The starting design is a nanobody that sets all three CDRs against a patch of helices and adjoining loops on its target, a universal stress protein.

Target sequence: MKLLLIAAEIPTAATIREVIADAGEDSEVYVVAPALEDSPLRFWVSDVDDAIAKAKTAQEETVAKLQDGGVSARGDVGEAEPLQAAEDALAVFPADKVLLLAHEDDERAYREDELDDARKRLNVPVEVRRVERTES

Starting nanobody: QVQLQESGGGLVQAGGSLRLSCAASGSITKVAFMDWDRQAPGKQRELVATISYGGGATYADSVKGRFTISRDNAKNTVYLQMNSLKPEDTAVYYCNALIFREGEPGEDYWGQGTQVTVSS

Modelled complex:
């Protein structure tokens, strides 16, 4: 199976284990970390570069954790809007499924009407898994 | 048709050592993670150590520096070397693994457990 994983932050070990179990032994996982920005008014300053660097670290660490778990994985930084990042990624990685990771306390992320529209637009299954924030 | 078989438990005096083994057998294509848990009488089950397919090991704070987890992927076997044992290490030790079978999603399998008793 080809799995597109959209993850803005490094998943917990428990989440990584669940992703590996669902993806299967011979799976290929493509990890995209959206370059989340707090404000468009800051795109001129280094806030955009900081967002890209944070996203790059997140996808690199997530890929390393997946590879350590025994699955084929690679990744990239994506657009700040997660569903746009997924659409862009599907153009170069035609996945069998899209998995979106969201924080469990972010009730407004990936509402069901938004997901239904995404499923129609992307023409692939789209699932959300809500996870706890990683403590630093 | 997957089975986990633990061995190596027993009675040991404080300060002593034991080596636990857990072998996975059956129709297995890959063992992704292998874990040791323990449960003392009247206590909650706790994770003791985990080892990834790539060999990365993680330990509970209570055993760090005293226990070492290792694996032999050719034998689908995980080991727990337990040194400097303490009476509080007394528990039933369980093997757990995330295992792939051909054409199936990964599933967790559990062993029957092996008793470790550390006398003072």
């Amino acid at each position: 199976m080809k799995l597109l994983l959209i993850a803005a932050e490094i998943p917990t070990a428990a989440t990584i284990r669940e992703v590996i179990a669902d993806a299967g032994e011979d799976s290929e996982v493509y990890v995209v970390a959206p370059a989340l920005e707090d404000s468009p008014l800051r795109f001129w300053v280094s806030d955009v570069d900081d967002a890209i660097a944070k996203a790059k670290t997140a996808q690199e660490e997530t890929v390393a954790k997946l590879q350590d778990g025994g699955v084929s994985a690679r990744g990239d930084v994506g657009e700040a809007e997660p569903l746009q990042a997924a659409e862009d990624a599907l153009a170069v990685f035609p996945a069998d499924k899209v998995l979106l990771l969201a924080h469990e306390d972010d009730e407004r992320a990936y509402r069901e009407d938004e997901l239904d529209d995404a499923r129609k637009r992307l023409n692939v299954p789209v699932e959300v898994r809500r996870v706890e924030r990683t403590e630093s | 048709q997957v089975q986990l078989q633990e061995s190596g438990g027993g009675l040991v005096q404080a300060g002593g050592s034991l080596r636990l083994s857990c072998a996975a057998s059956g129709s297995i294509t890959k063992v992704a993670f292998m874990d040791w848990d323990r449960q003392a009488p009247g206590k909650q089950r706790e994770l003791v150590a985990t080892i990834s397919y790539g060999g990365g090991a993680t330990y509970a704070d209570s055993v760090k520096g005293r226990f070492t987890i290792s694996r032999d992927n050719a034998k689908n076997t995980v080991y727990l070397q337990m040194n400097s044992l303490k009476p509080e290490d007394t528990a039933v030790y369980y093997c757990n693994a995330l295992i792939f079978r051909e054409g199936e999603p990964g599933e967790d399998y559990w062993g029957q457990g092996t008793q470790v008793t550390v006398s003072s």

The structures are model-generated and the binding effects are predicted from them, so nothing here is measured. Numbering runs sequentially along each chain, not by an antibody scheme.

The target's helical Arg17 forms salt bridges with binder Asp35 and Asp108, while binder Phe33 and Leu98 lie against it. In CDR3, Phe100 covers target Ile20, Gly24 and Glu25. CDR2 hydrogen-bonds to target Asp68, and CDR1 reaches target Glu25 and Gly70. Each trial modifies the working design, the best one so far.

The first trial combines Y53N, G55R and P105Y. This variant is predicted to bind less favorably than the starting design. Binder Tyr53 normally rests against target Gly70, while Gly55 and Pro105 only graze the target. The variant cannot be placed reliably, so its contacts are unknown, but asparagine may cover the exposed glycine backbone less well than a ring.

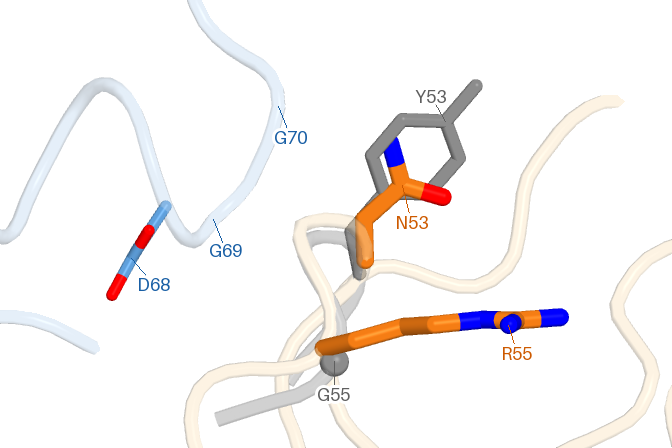
Y53N and G55R near target Asp68, Gly69 and Gly70, with old side chains gray, new ones orange and target residues blue. Each close-up shows one of several predicted models, with close polar atoms joined by dashes; the text goes by what most predictions agree on, which may be fewer bonds.

With D35Y and G106W, the predicted grip on the target loosens. Tyrosine cannot reproduce the salt bridge from binder Asp35 to target Arg17, and tryptophan adds bulk where binder Gly106 makes a backbone hydrogen bond with target Ala21. Either could explain why no dependable pose emerges.

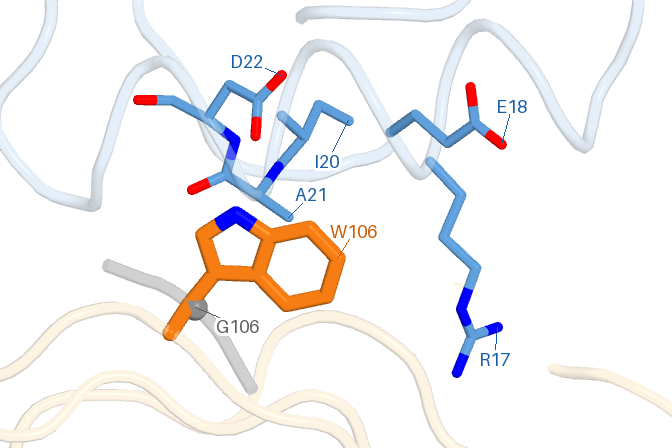
G106W laid onto the working design's pose, near target Arg17, Ile20 and Ala21.

In the G56K, G106R and D108N variant, modelled recognition is poorer than in the working design. Binder Asp108 gives up the charge that pairs with target Arg17, and Gly106 becomes a long cation beside the same helix. The binding geometry is uncertain, but both changes plausibly make the binder less welcoming to that arginine.

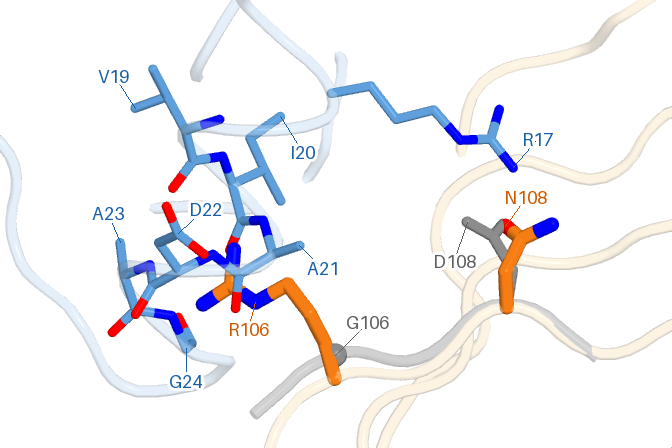
G106R and D108N laid onto the working design's pose, near target Arg17 and Ala21.

Per the model, binding after G56D and L98Q moves downward. Binder Leu98 offers a nonpolar surface to target Arg17 and Ala21, which polar glutamine may imitate poorly. The new aspartate could also repel target Asp68, though there is no trustworthy pose to check either idea against.

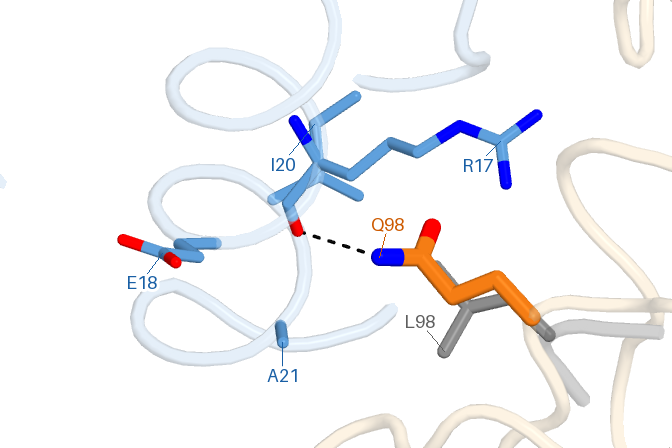
L98Q beside target Arg17, Ile20 and Ala21.

The next trial pairs F100L with E102P, and the variant is predicted to bind far more favorably. Binder Leu100 keeps the phenylalanine's contacts with target Ile20, Gly24 and Glu25, while Pro102 meets target Asp26, where the glutamate had no lasting contact. Proline may stiffen CDR3, and it removes a negative charge near an acidic loop. Elsewhere, binder Lys30 gains a salt bridge to target Glu25 and settles against Gly70, binder Asn96 gains a hydrogen bond to target Arg17, and binder Thr29 loses its bond to Glu25. The two substitutions cannot be credited separately, and both enter the working design.

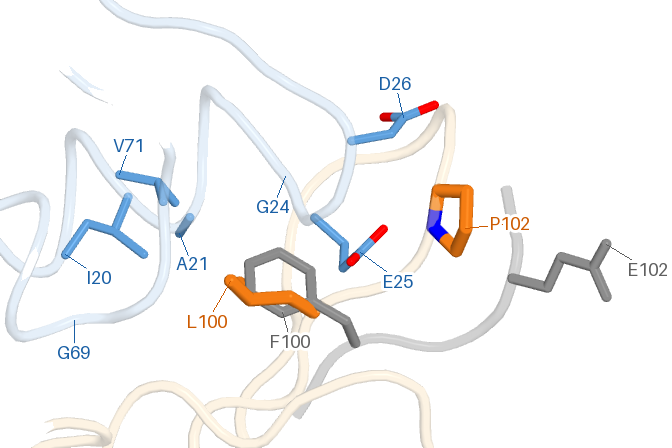
F100L and E102P with target Ile20, Gly24, Glu25 and Asp26.

With D35E and L98F, the computed grip loosens sharply. Both original binder residues contact target Arg17, and the replacements keep their character while growing larger. The model finds no convincing placement, which suggests that size matters around this arginine as well as chemistry.

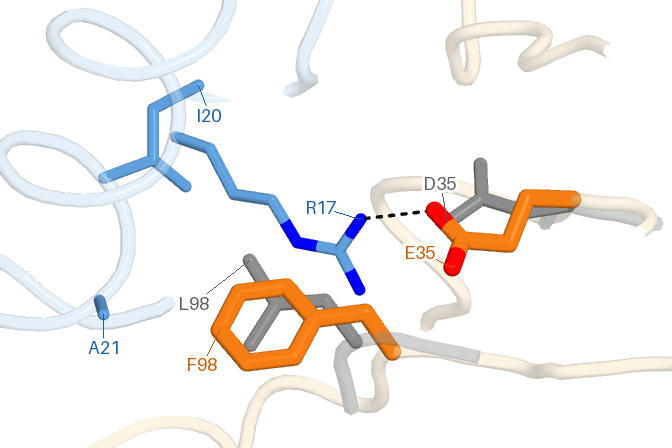
D35E and L98F near target Arg17, Ile20 and Ala21.

In the F33I, R101P and P102S variant, predicted recognition is much poorer. In the working design, binder Phe33 lies against target Arg17 and Ile20, binder Arg101 shares a backbone hydrogen bond with target Glu25, and binder Pro102 meets target Asp26. The new contacts are unresolved, but losing the ring and shifting the proline could disturb both the helix and loop contacts.

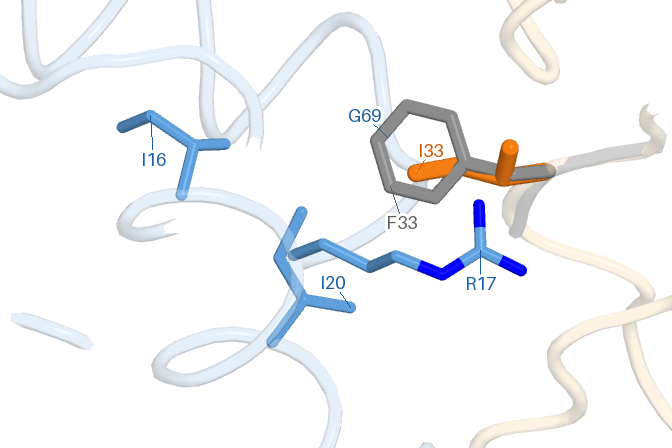
F33I laid onto the working design's pose, near target Arg17, Ile20 and Gly69.

After S52I and L98W, modelled binding drops steeply. Isoleucine lacks the hydroxyl with which binder Ser52 can hydrogen-bond to target Asp68, and tryptophan may overfill the space beside target Arg17 and Ala21. Without a reliable pose, the two effects remain conjecture.

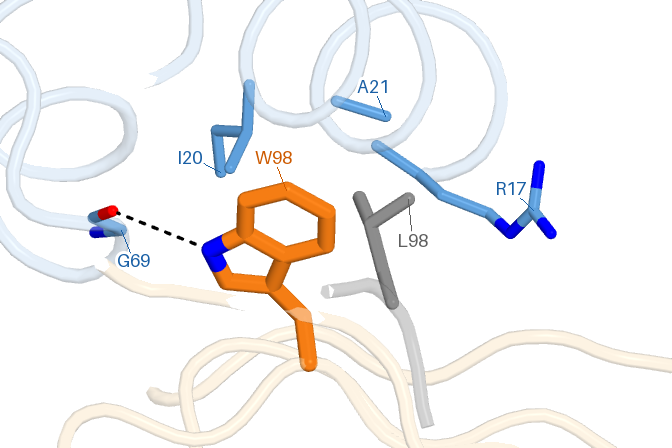
L98W beside target Arg17, Ile20 and Ala21.

The G56F, A57T and R101Q variant is predicted to bind more favorably than the working design. Binder position 56 still only brushes target Asp68, position 57 stays off the interface, and Gln101 keeps just a faint contact with target Glu25 in place of the backbone hydrogen bond. These contacts do not explain the gain. All three substitutions are carried forward.

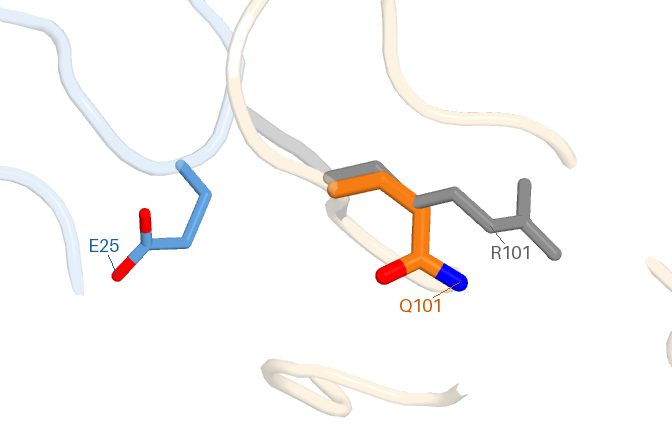
R101Q beside target Glu25.

With G54K and E104R, the predicted grip stays about the same. Binder Lys54 preserves the glycine's backbone hydrogen bond with target Asp68 and adds contact with Gln67 and Asp68, while binder Ser52 switches its hydrogen bond to the Asp68 backbone. Binder position 104 skims target Gly24 both before and after. The long side chains seem tolerated, but neither is kept.

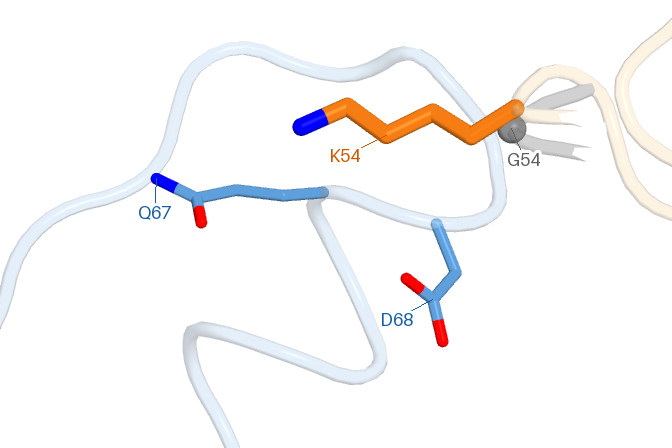
G54K beside target Gln67 and Asp68.

In the K30S, G103Y and D108L variant, computed recognition is poorer. The nanobody adopts a different pose, in which Ser30 has none of the lysine's contacts with target Glu25 and Gly70, and Tyr103 finds no steady partner. Binder Leu108 lies against target Ala13, Ala14 and Arg17, but this nonpolar contact apparently does not make up for the lost salt bridges.

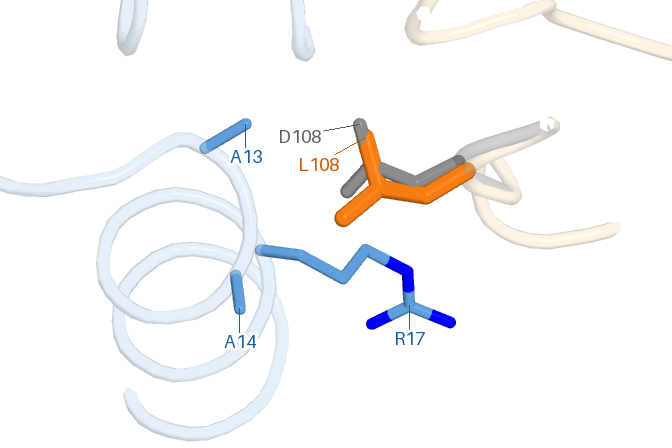
D108L near target Ala13, Ala14 and Arg17, with the old binder laid onto the new pose.

Per the model, binding after F33D and L98W falls a long way. Binder Phe33 spans target Arg17, Ile20 and Gly69, a surface that a small, charged aspartate is unlikely to cover, even with an arginine nearby. Trp98 may again crowd the helix, and the variant's position is left undetermined.

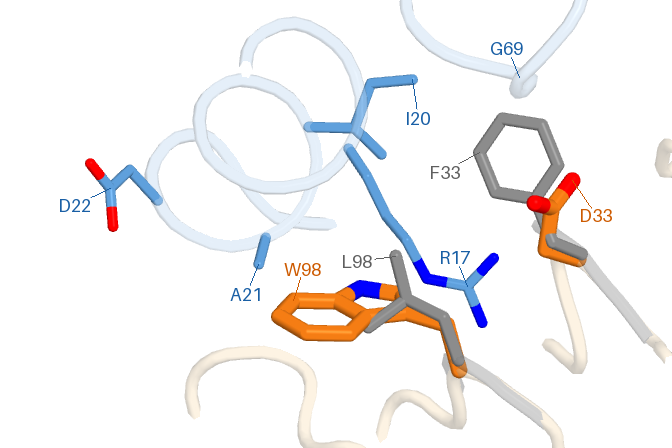
F33D and L98W laid onto the working design's pose, near target Arg17, Ile20, Ala21 and Gly69.

The S52R and L98D variant is expected to bind far less favorably. On paper, each new charge complements a target neighbor, Asp68 and Arg17 respectively, yet no credible complex results. The compact hydrogen bond of binder Ser52 and the nonpolar surface of Leu98 may suit these sites better than charges that must shed water to fit.

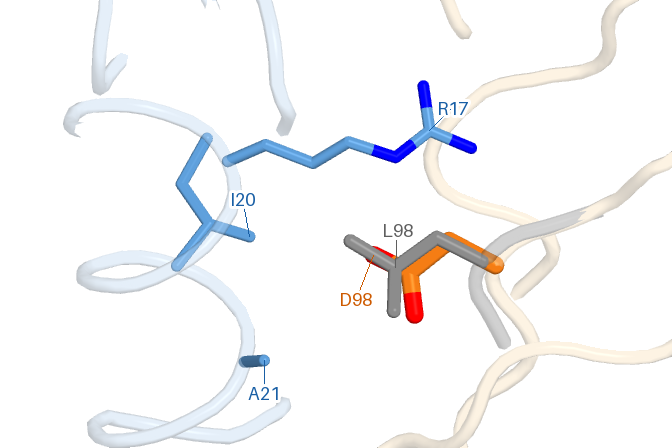
L98D laid onto the working design's pose, near target Arg17, Ile20 and Ala21.

F56G and L100F restore two starting residues, and the expected grip loosens greatly. Binder position 56 remains at the fringe of target Asp68. Binder Phe100 touches target Ala21 as well as Ile20, Gly24 and Glu25. Binder Thr29 regains its hydrogen bond to Glu25, but Lys30 no longer rests against target Gly70. The larger ring may seat the neighboring CDR1 less well, although this trial does not isolate it.

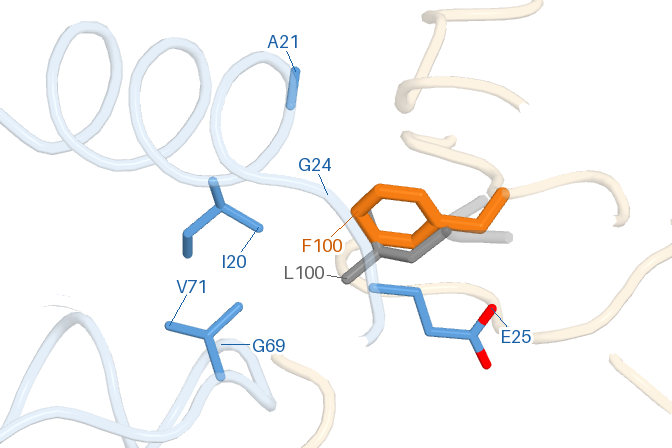
L100F among target Ile20, Ala21, Gly24 and Glu25.

In the G55F and L98W variant, predicted recognition is far poorer. Binder Gly55 has only a glancing contact with target Asp68, whereas Leu98 sits against target Arg17 and Ala21. As with the other Trp98 variants, no clear pose forms, pointing to bulk at position 98 as a likely shared problem.

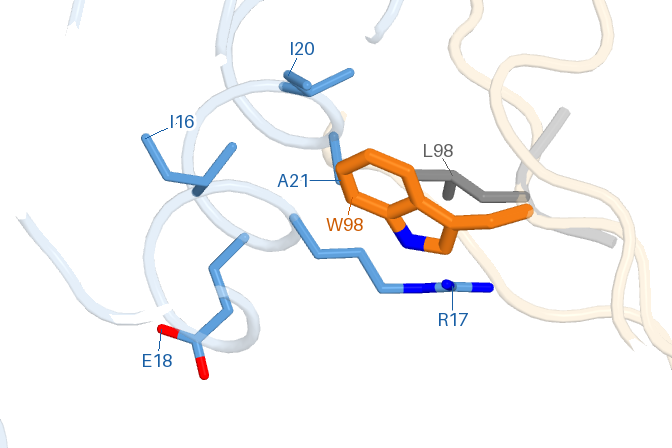
L98W laid onto the working design's pose, near target Arg17, Ile20 and Ala21.

After M34W and F56G, modelled binding moves upward. Binder position 34 has no steady target contact as either residue, and position 56 stays marginal to target Asp68, so the contacts offer no explanation. Trp34 might act within the nanobody, supporting its neighbors Phe33 and Asp35. Because F56G appears here too, L100F becomes the likelier cause of that earlier pair's loss. M34W and F56G are both kept.

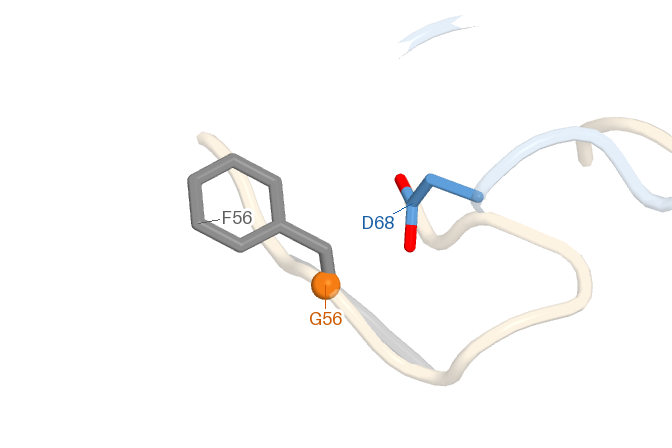
F56G beside target Asp68.

This working design is the best overall. It carries M34W, A57T, F100L, R101Q and E102P and is predicted to bind far better than the start, with moderate confidence in its modelled interface.

Final nanobody: QVQLQESGGGLVQAGGSLRLSCAASGSITKVAFWDWDRQAPGKQRELVATISYGGGTTYADSVKGRFTISRDNAKNTVYLQMNSLKPEDTAVYYCNALILQPGEPGEDYWGQGTQVTVSS

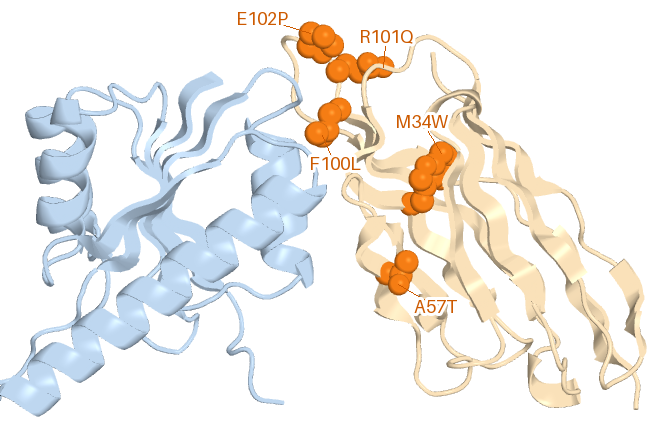
The final complex, with the target pale blue, the binder pale orange and side chains that differ from the start as orange spheres.

The predictions favor a binder that meets target Arg17 with short acidic side chains at 35 and 108 and an aromatic ring at 33. They also favor leucine at 98: it is not among the final model's main contacts, but every variant replacing it fares worse, always alongside another substitution. Along the target's acidic Gly24 to Asp26 loop, the preferred binder combination is Lys30 for the salt bridge, a compact nonpolar Leu100, and proline rather than glutamate at 102. Binder Ser52, Tyr53 and the backbone at 54 hold target Asp68 to Gly70, while binder Gly103 and Gly106 offer backbone hydrogen bonds to target Asp26 and Ala21. Trp34, Thr57 and Gln101 in the binder accompany gains that the contacts leave unexplained. The changes to avoid, as far as these combined substitutions show, are added bulk or polarity at 98, large side chains at 106, and loss of the salt bridges to target Arg17 and Glu25.